Reshaping a nanobody against a putative transcriptional regulator from Thiovulum sp. ES

The target sequence, possibly a single domain of the protein: MEQKEAKNEENLVKKTCRELGITQKELAEYFGVTPKAVSNWATQKHKLPTNFYFLIDLIKTQRKYNSLMNAINNH

The starting nanobody: QVQLQESGGGLVQPGGSLRLSCAASGSTVSDSVVGWYRQAPGKQREPVAISMRGGRTLYAEPVKGRFTISRDNAQNKVYLQMNSLKPEDTAVYYCWLIYPEEGGESWGQGTQVTVSS

Co-folded model of the target and the binder:
Amino acid sequence: MEQKEAKNEENLVKKTCRELGITQKELAEYFGVTPKAVSNWATQKHKLPTNFYFLIDLIKTQRKYNSLMNAINNH
Amino acid sequence: QVQLQESGGGLVQPGGSLRLSCAASGSTVSDSVVGWYRQAPGKQREPVAISMRGGRTLYAEPVKGRFTISRDNAQNKVYLQMNSLKPEDTAVYYCWLIYPEEGGESWGQGTQVTVSS
Repeated sequence: MEQKEAKNEENLVKKTCRELGITQKELAEYFGVTPKAVSNWATQKHKLPTNFYFLIDLIKTQRKYNSLMNAINNH
Repeated sequence: QVQLQESGGGLVQPGGSLRLSCAASGSTVSDSVVGWYRQAPGKQREPVAISMRGGRTLYAEPVKGRFTISRDNAQNKVYLQMNSLKPEDTAVYYCWLIYPEEGGESWGQGTQVTVSS
């Protein structure tokens, strides 16, 4: 069972928030759910949505697109 | 308990159109994150279209510009308008919902879409 290296068992919600540079409240806004729902995912009261990472990848892609368009339009 | 029932699937020629419908009970569509997923034979279930609370929509790249997700809050239904259908769109299409207060997830039973080629 146990990991041997200094691997930190980090829950996926917290890892995702760190990678995106956002709070769990902001993550809830992206998913269109309440902060309670995100907390339930983080504490495993509910499983993550089936394609959690797919939605996260779409969010990352959209943020890159928006940043590019803002730079182009606001030069 | 949220119950989802899809309808509107069928056999259609390439270039044709279909409109899928999902009737929801036990939850209010207007208050939920809803979407459509599909699974082709031998493949994993993949997202097609997602509608967030407040109306923001996200589409998988292969369907952008061809598919449109919408809601009918009065009838508590979700729709997927599928235009310019291609053989690679052949799959079982599933209605999907997240209950936003608790984060629970629900699935319909699926409806078959077959695009002949």

The site combines helical residues of the target, including F31, N40, W41, N51, F54, L55 and L58, with two of its loops, G32 to T34 and H46 to T50. The nanobody's CDR1 touches target G32, CDR2 rests against target F31, L55 and L58, and CDR3 runs from target V33 to T50, forming hydrogen bonds largely through its backbone. Its framework meets target T50, N51 and F54.

The structures and binding effects described here, however plausible, are computed and have not been measured. Each chain is numbered sequentially, without an antibody numbering scheme. Every edit is made to the nanobody, and each design is built on and compared with the running best, initially the starting sequence.

A first look at G104Y, in CDR3, suggests little change in predicted binding. The glycine only grazes target H46, whereas tyrosine lays its ring against it. Meanwhile the backbone of binder E102 loses its hydrogen bond to that same histidine. The gain and loss may cancel, and the starting sequence remains the running best.

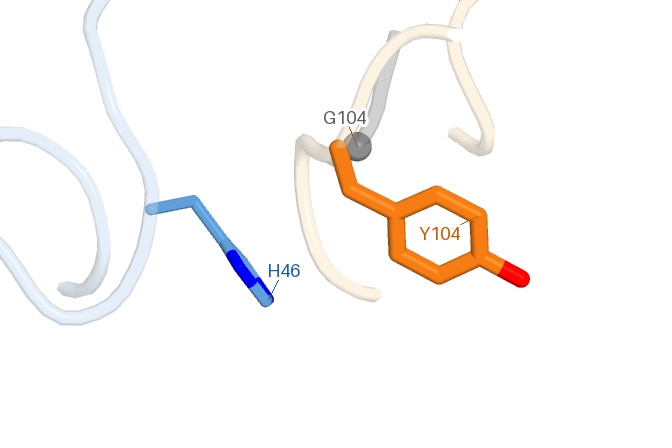
G104Y beside target H46, with the old side chain in gray, the new one in orange and target residues in blue. These views use one predicted model apiece and draw its polar contacts as dashes; the text goes by what most predictions agree on, which may be fewer bonds.

According to the structural model, P100A increases binding to the target. Alanine keeps what proline has at this CDR3 position: packing against target V33 and backbone hydrogen bonds with target T34. The contacts therefore do not explain the gain, though removing the proline ring may let the backbone settle more comfortably. P100A enters the running best.

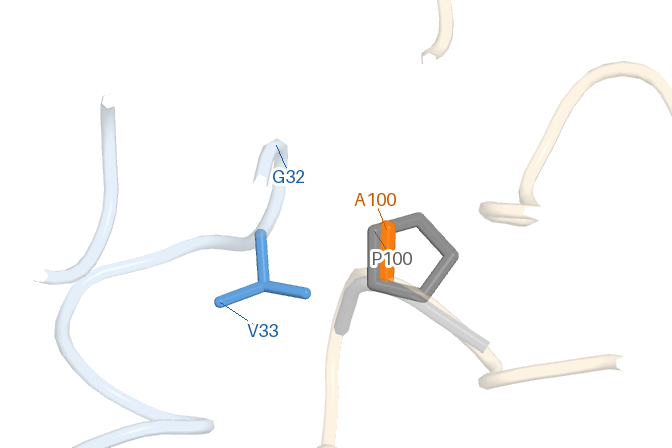
P100A with target G32 and V33.

For V33N with G103P, the prediction is a large impairment. In the running best, binder V33 in CDR1 leans on target G32, and the backbone of binder G103 in CDR3 hydrogen-bonds to target W41. The edited nanobody has no reliable modelled placement. Asparagine makes a hydrophobic contact polar, and proline restricts a flexible backbone, so either could be responsible. Neither is kept.

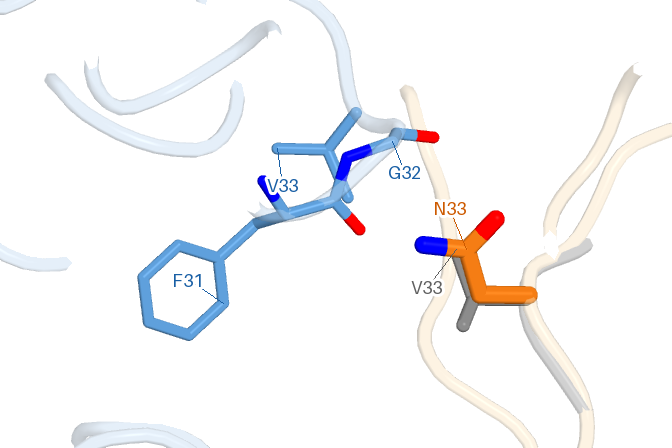
V33N, laid onto the earlier design's pose, with target F31, G32 and V33.

On inspection, I98S seems to hurt predicted binding severely. Isoleucine at this CDR3 position sits against target P49, and with serine the model cannot settle on a complex. A small hydroxyl side chain probably leaves a gap where the proline ring needs a hydrophobic partner. The running best keeps isoleucine.

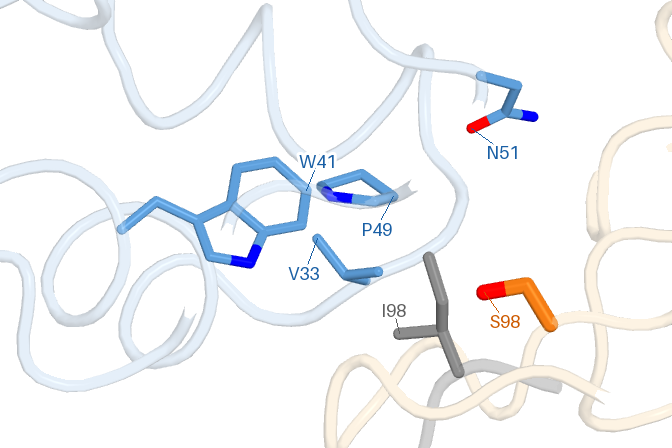
I98S with target V33, W41, P49 and N51.

In the model, S32G decreases binding. Neither serine nor glycine at this CDR1 position touches the target consistently, so the contacts offer no explanation. Glycine may loosen the loop that presents binder V33. The edit is dropped.

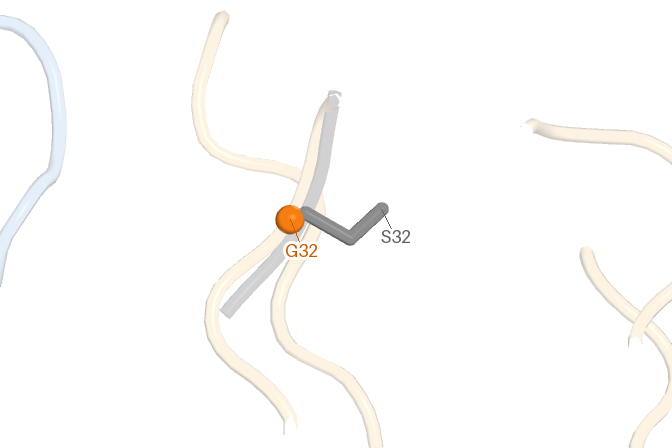
S32G, with no target residue close enough to be drawn.

L58Q with A100S is a probable impairment of modelled binding. In CDR2, glutamine still lies against target L58, as the binder's leucine does. Serine retains the contacts of alanine and adds a hydrogen bond to the backbone of target G32. That bond may not repay the cost of placing a polar amide against a leucine, but the two effects cannot be separated. The running best is unchanged.

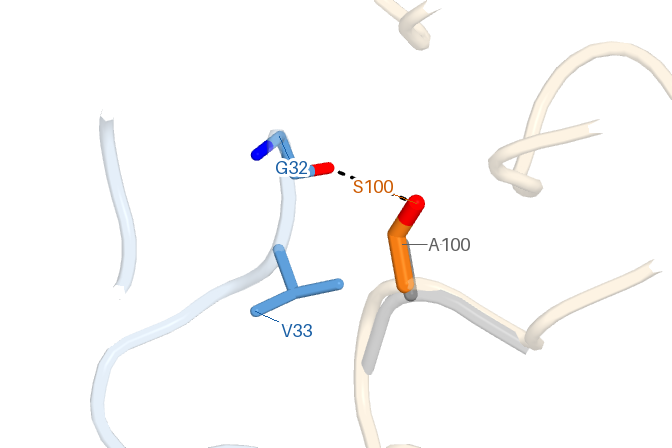
A100S with target G32 and V33.

E105Y, in CDR3, appears to weaken predicted binding. The glutamate packs against target P49 and T50 and hydrogen-bonds to both the backbone and side chain of T50. Tyrosine keeps only the P49 contact. Binder W107 also leaves T50, and binder R53 replaces binder V33 in packing against target G32. The ring seems to disturb the fit beyond its own position, and glutamate stays.

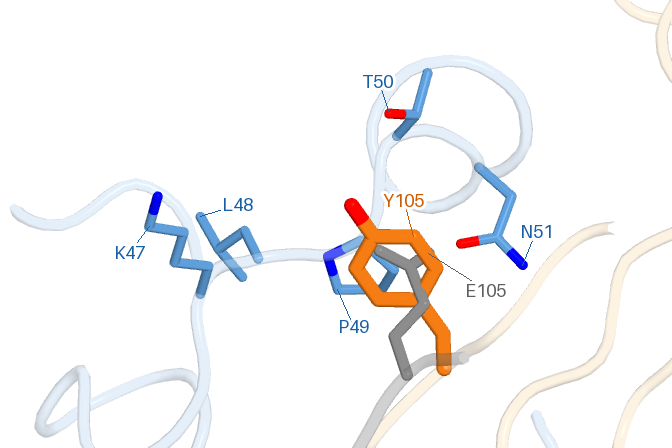
E105Y with target K47, L48, P49, T50 and N51.

According to the model, I98V together with E105Y decreases binding. Valine, like isoleucine, touches target P49. This time tyrosine spreads along target K47 to T50 and retains the hydrogen bonds to T50, yet binder V33 and W107 again lose their contacts. Broken hydrogen bonds thus cannot be the whole account of tyrosine's cost, and the displaced contacts elsewhere are the common feature. The effect of valine alone is unknown, and both edits are discarded.

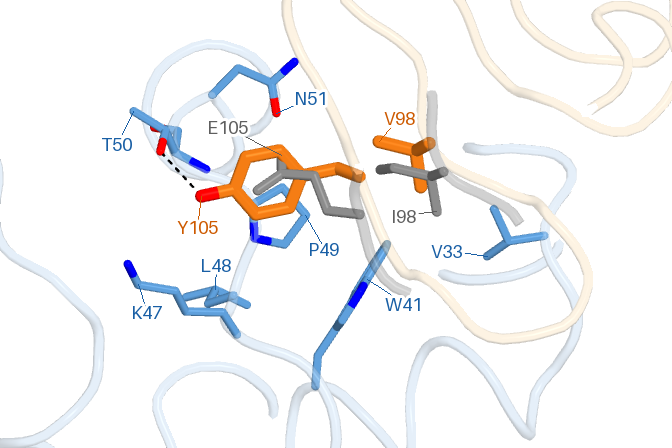
E105Y and I98V with target V33, W41, K47, L48, P49, T50 and N51.

R56Y with L58F, both in CDR2, is a probable wash for computed binding. Arginine only brushes target Y30, while tyrosine lies against target L58, T61 and Q62. Phenylalanine keeps the contact with target L58 and adds F54. Elsewhere, binder V33 moves from target G32 to F31, binder R53 packs against target G32, and binder W96 reaches target L55. The rings appear to buy a different fit of similar quality, and the running best stands.

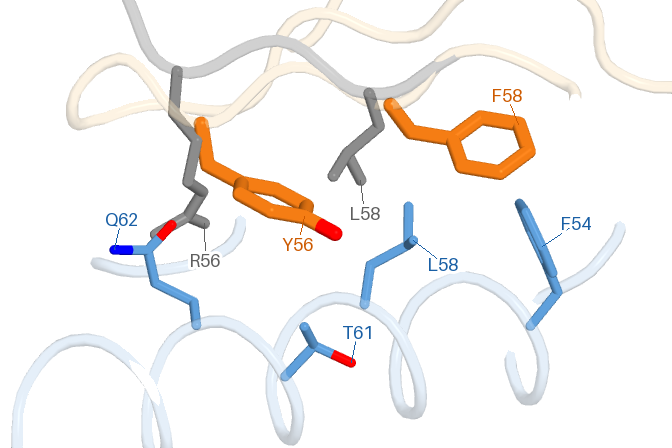
R56Y and L58F with target F54, L58, T61 and Q62, the old binder laid onto the new pose.

A look at G103R suggests a severe loss of predicted binding. Glycine hydrogen-bonds to target W41 through its backbone, and with arginine no dependable arrangement of the two proteins emerges. The loop may need the close approach or unusual backbone angles that glycine allows, which would also fit the earlier design containing proline here. Glycine is retained.

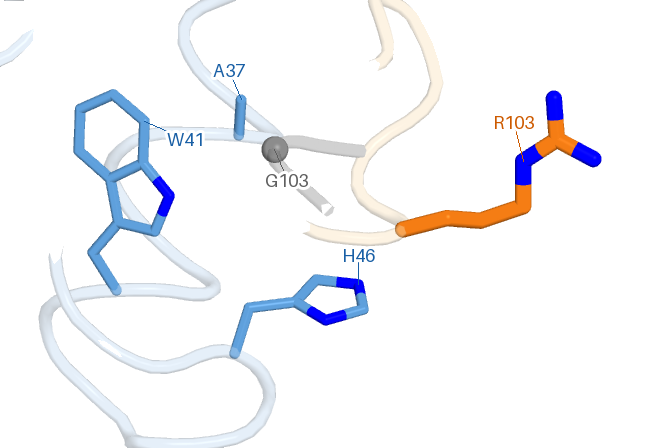
G103R, laid onto the earlier design's pose, with target A37, W41 and H46.

The structural model has M52F increasing binding. Both side chains at this CDR2 position pack against target F31 and L55. With the partners unchanged, the likely gain is in the quality of the fit: a broad, rigid ring can cover an aromatic and aliphatic patch while giving up less flexibility than methionine. M52F joins P100A in the running best.

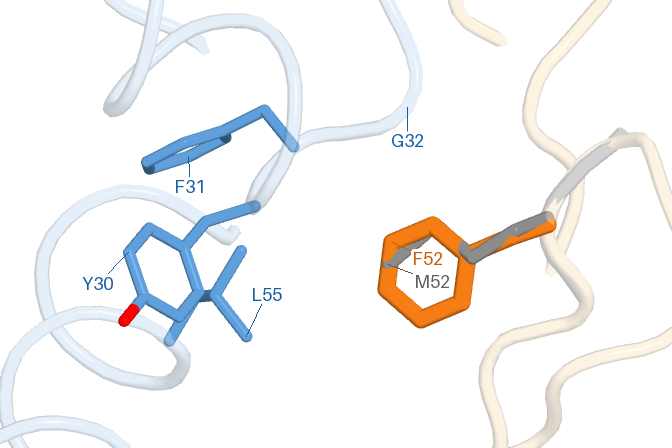
M52F with target Y30, F31, G32 and L55.

I98L is a probable improvement in modelled binding. Isoleucine contacts only target P49, whereas leucine also reaches target V33 and W41. The two are isomers, but leucine branches one carbon farther from the backbone, which apparently puts its methyl groups where they can bridge all three hydrophobic residues. The running best takes up I98L.

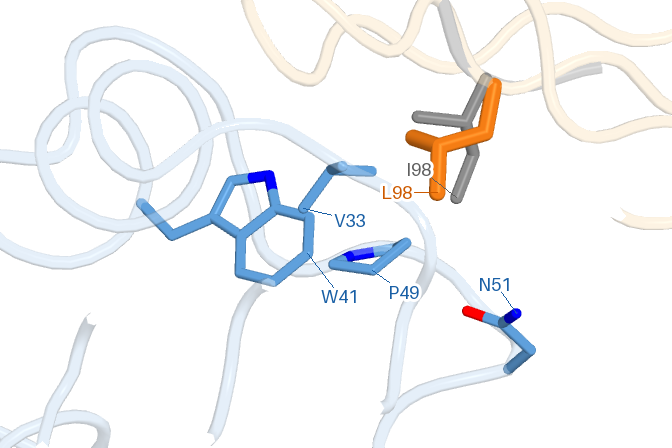
I98L with target V33, W41, P49 and N51.

W96Y, at the base of CDR3, seems to hurt predicted binding. In the running best, tryptophan rests against target N51, while tyrosine makes only glancing contact with N51 and P49. The single ring is probably too small to fill the same space. Tryptophan stays.

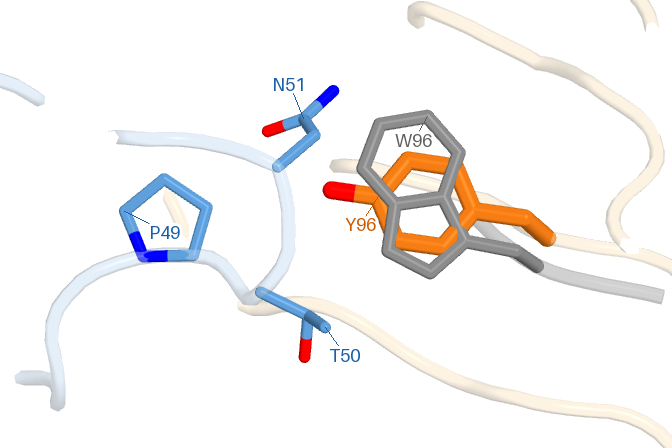
W96Y with target P49, T50 and N51.

According to the model, F52L decreases binding sharply. Phenylalanine covers target F31 and L55, but leucine loses L55 and merely skims target Y30 and F31. Hydrophobicity alone is evidently insufficient. Methionine and phenylalanine both extend farther than leucine, so reach is the likely requirement. The edit is not kept.

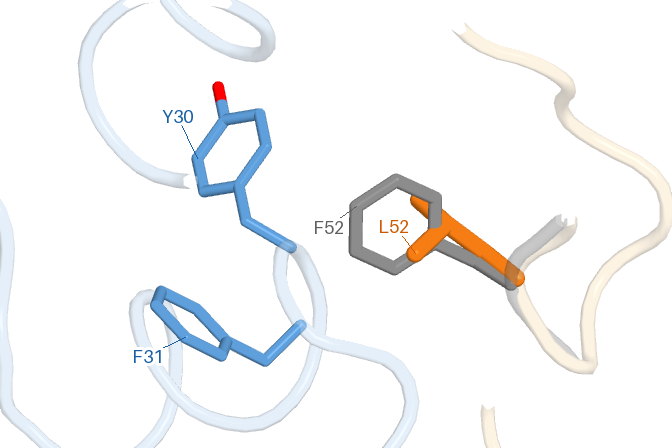
F52L with target Y30 and F31, the old binder laid onto the new pose.

For F52V, the forecast is a large impairment. Valine gives up both target F31 and L55 and meets target L58 instead, in a shifted pose. This supports the inference that a short side chain cannot span the patch. The running best keeps phenylalanine.

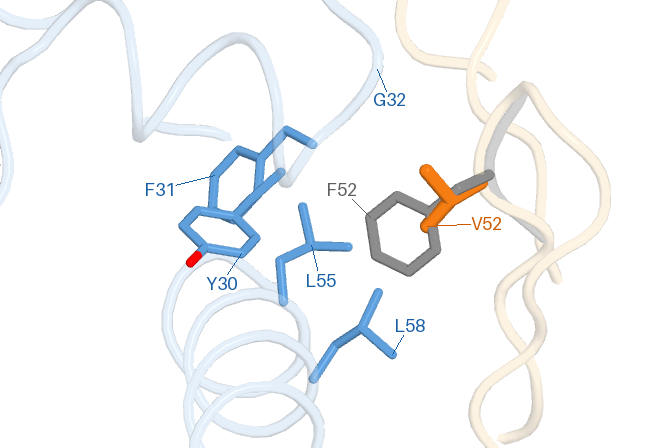
F52V with target Y30, F31, G32, L55 and L58, the old binder laid onto the new pose.

On examination, E105H appears to hurt predicted binding greatly. Histidine stays against target P49 but loses the glutamate's packing and hydrogen bonds with target T50. A contact gained between binder Y37 and target N51 does not compensate. As with tyrosine, a ring seems a poor substitute for a slender, flexible acid beside this loop, and glutamate remains.

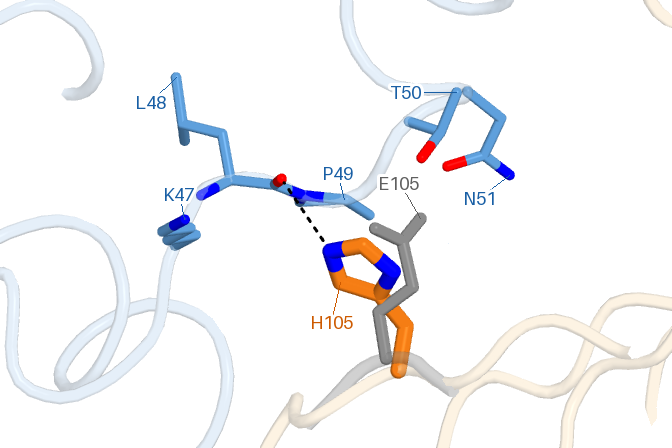
E105H with target K47, L48, P49, T50 and N51.

In the structural model, S32N with I50M increases binding. Asparagine in CDR1, like the serine before it, has no lasting contact with the target. In CDR2, isoleucine touches only target F54, while the longer, unbranched methionine lies across target N51, F54 and L55. Binder L58 also gains contact with target L55. This wider hydrophobic cover is a plausible cause, but neither edit is tested alone and asparagine could act through loop shape. Both enter the running best.

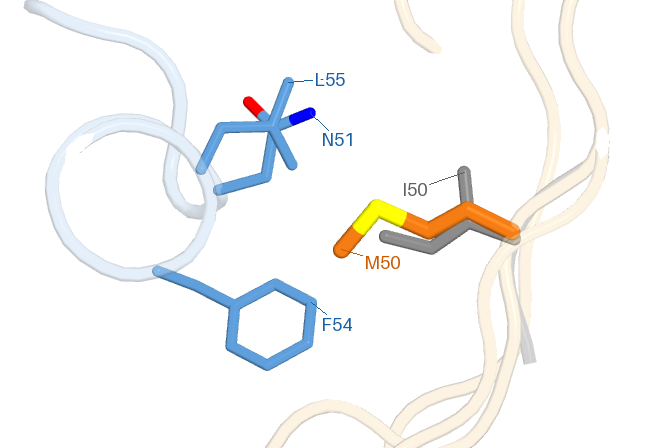
I50M with target N51, F54 and L55.

That design is the best overall. It carries S32N, I50M, M52F, I98L and P100A, has a confidently modelled interface, and is predicted to bind far better than the starting nanobody.

The final sequence: QVQLQESGGGLVQPGGSLRLSCAASGSTVSDNVVGWYRQAPGKQREPVAMSFRGGRTLYAEPVKGRFTISRDNAQNKVYLQMNSLKPEDTAVYYCWLLYAEEGGESWGQGTQVTVSS

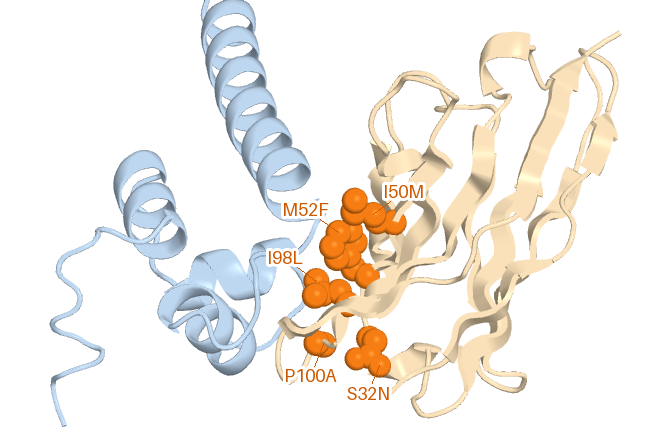
The final complex, with the target in pale blue, the binder in pale orange and the side chains that differ from the start as orange spheres.

The predictions favor a binder that fits two hydrophobic patches on this target closely. Over target F31, F54 and L55, they favor side chains with reach: phenylalanine at binder position 52 and, with less certainty, methionine at 50, with a hydrophobic residue alongside at 58. Against target V33, W41 and P49, they favor leucine at binder position 98, and beside target N51, the large ring of binder W96.

The polar part of the modelled interface rests on the CDR3 backbone from 100 to 103, which hydrogen-bonds to target T34, N40, W41 and H46, and on binder E105, which bonds to target T50. Here the predictions favor alanine at 100, glycine at 103 and glutamate at 105. They disfavor short side chains at binder position 52, serine at 98, tyrosine at 96, arginine at 103, rings at 105 and glycine at 32. Added aromatic contacts at 104, or at 56 and 58 together, bring no clear predicted benefit, so extra contact seems most useful where it fills a patch without displacing what is already there.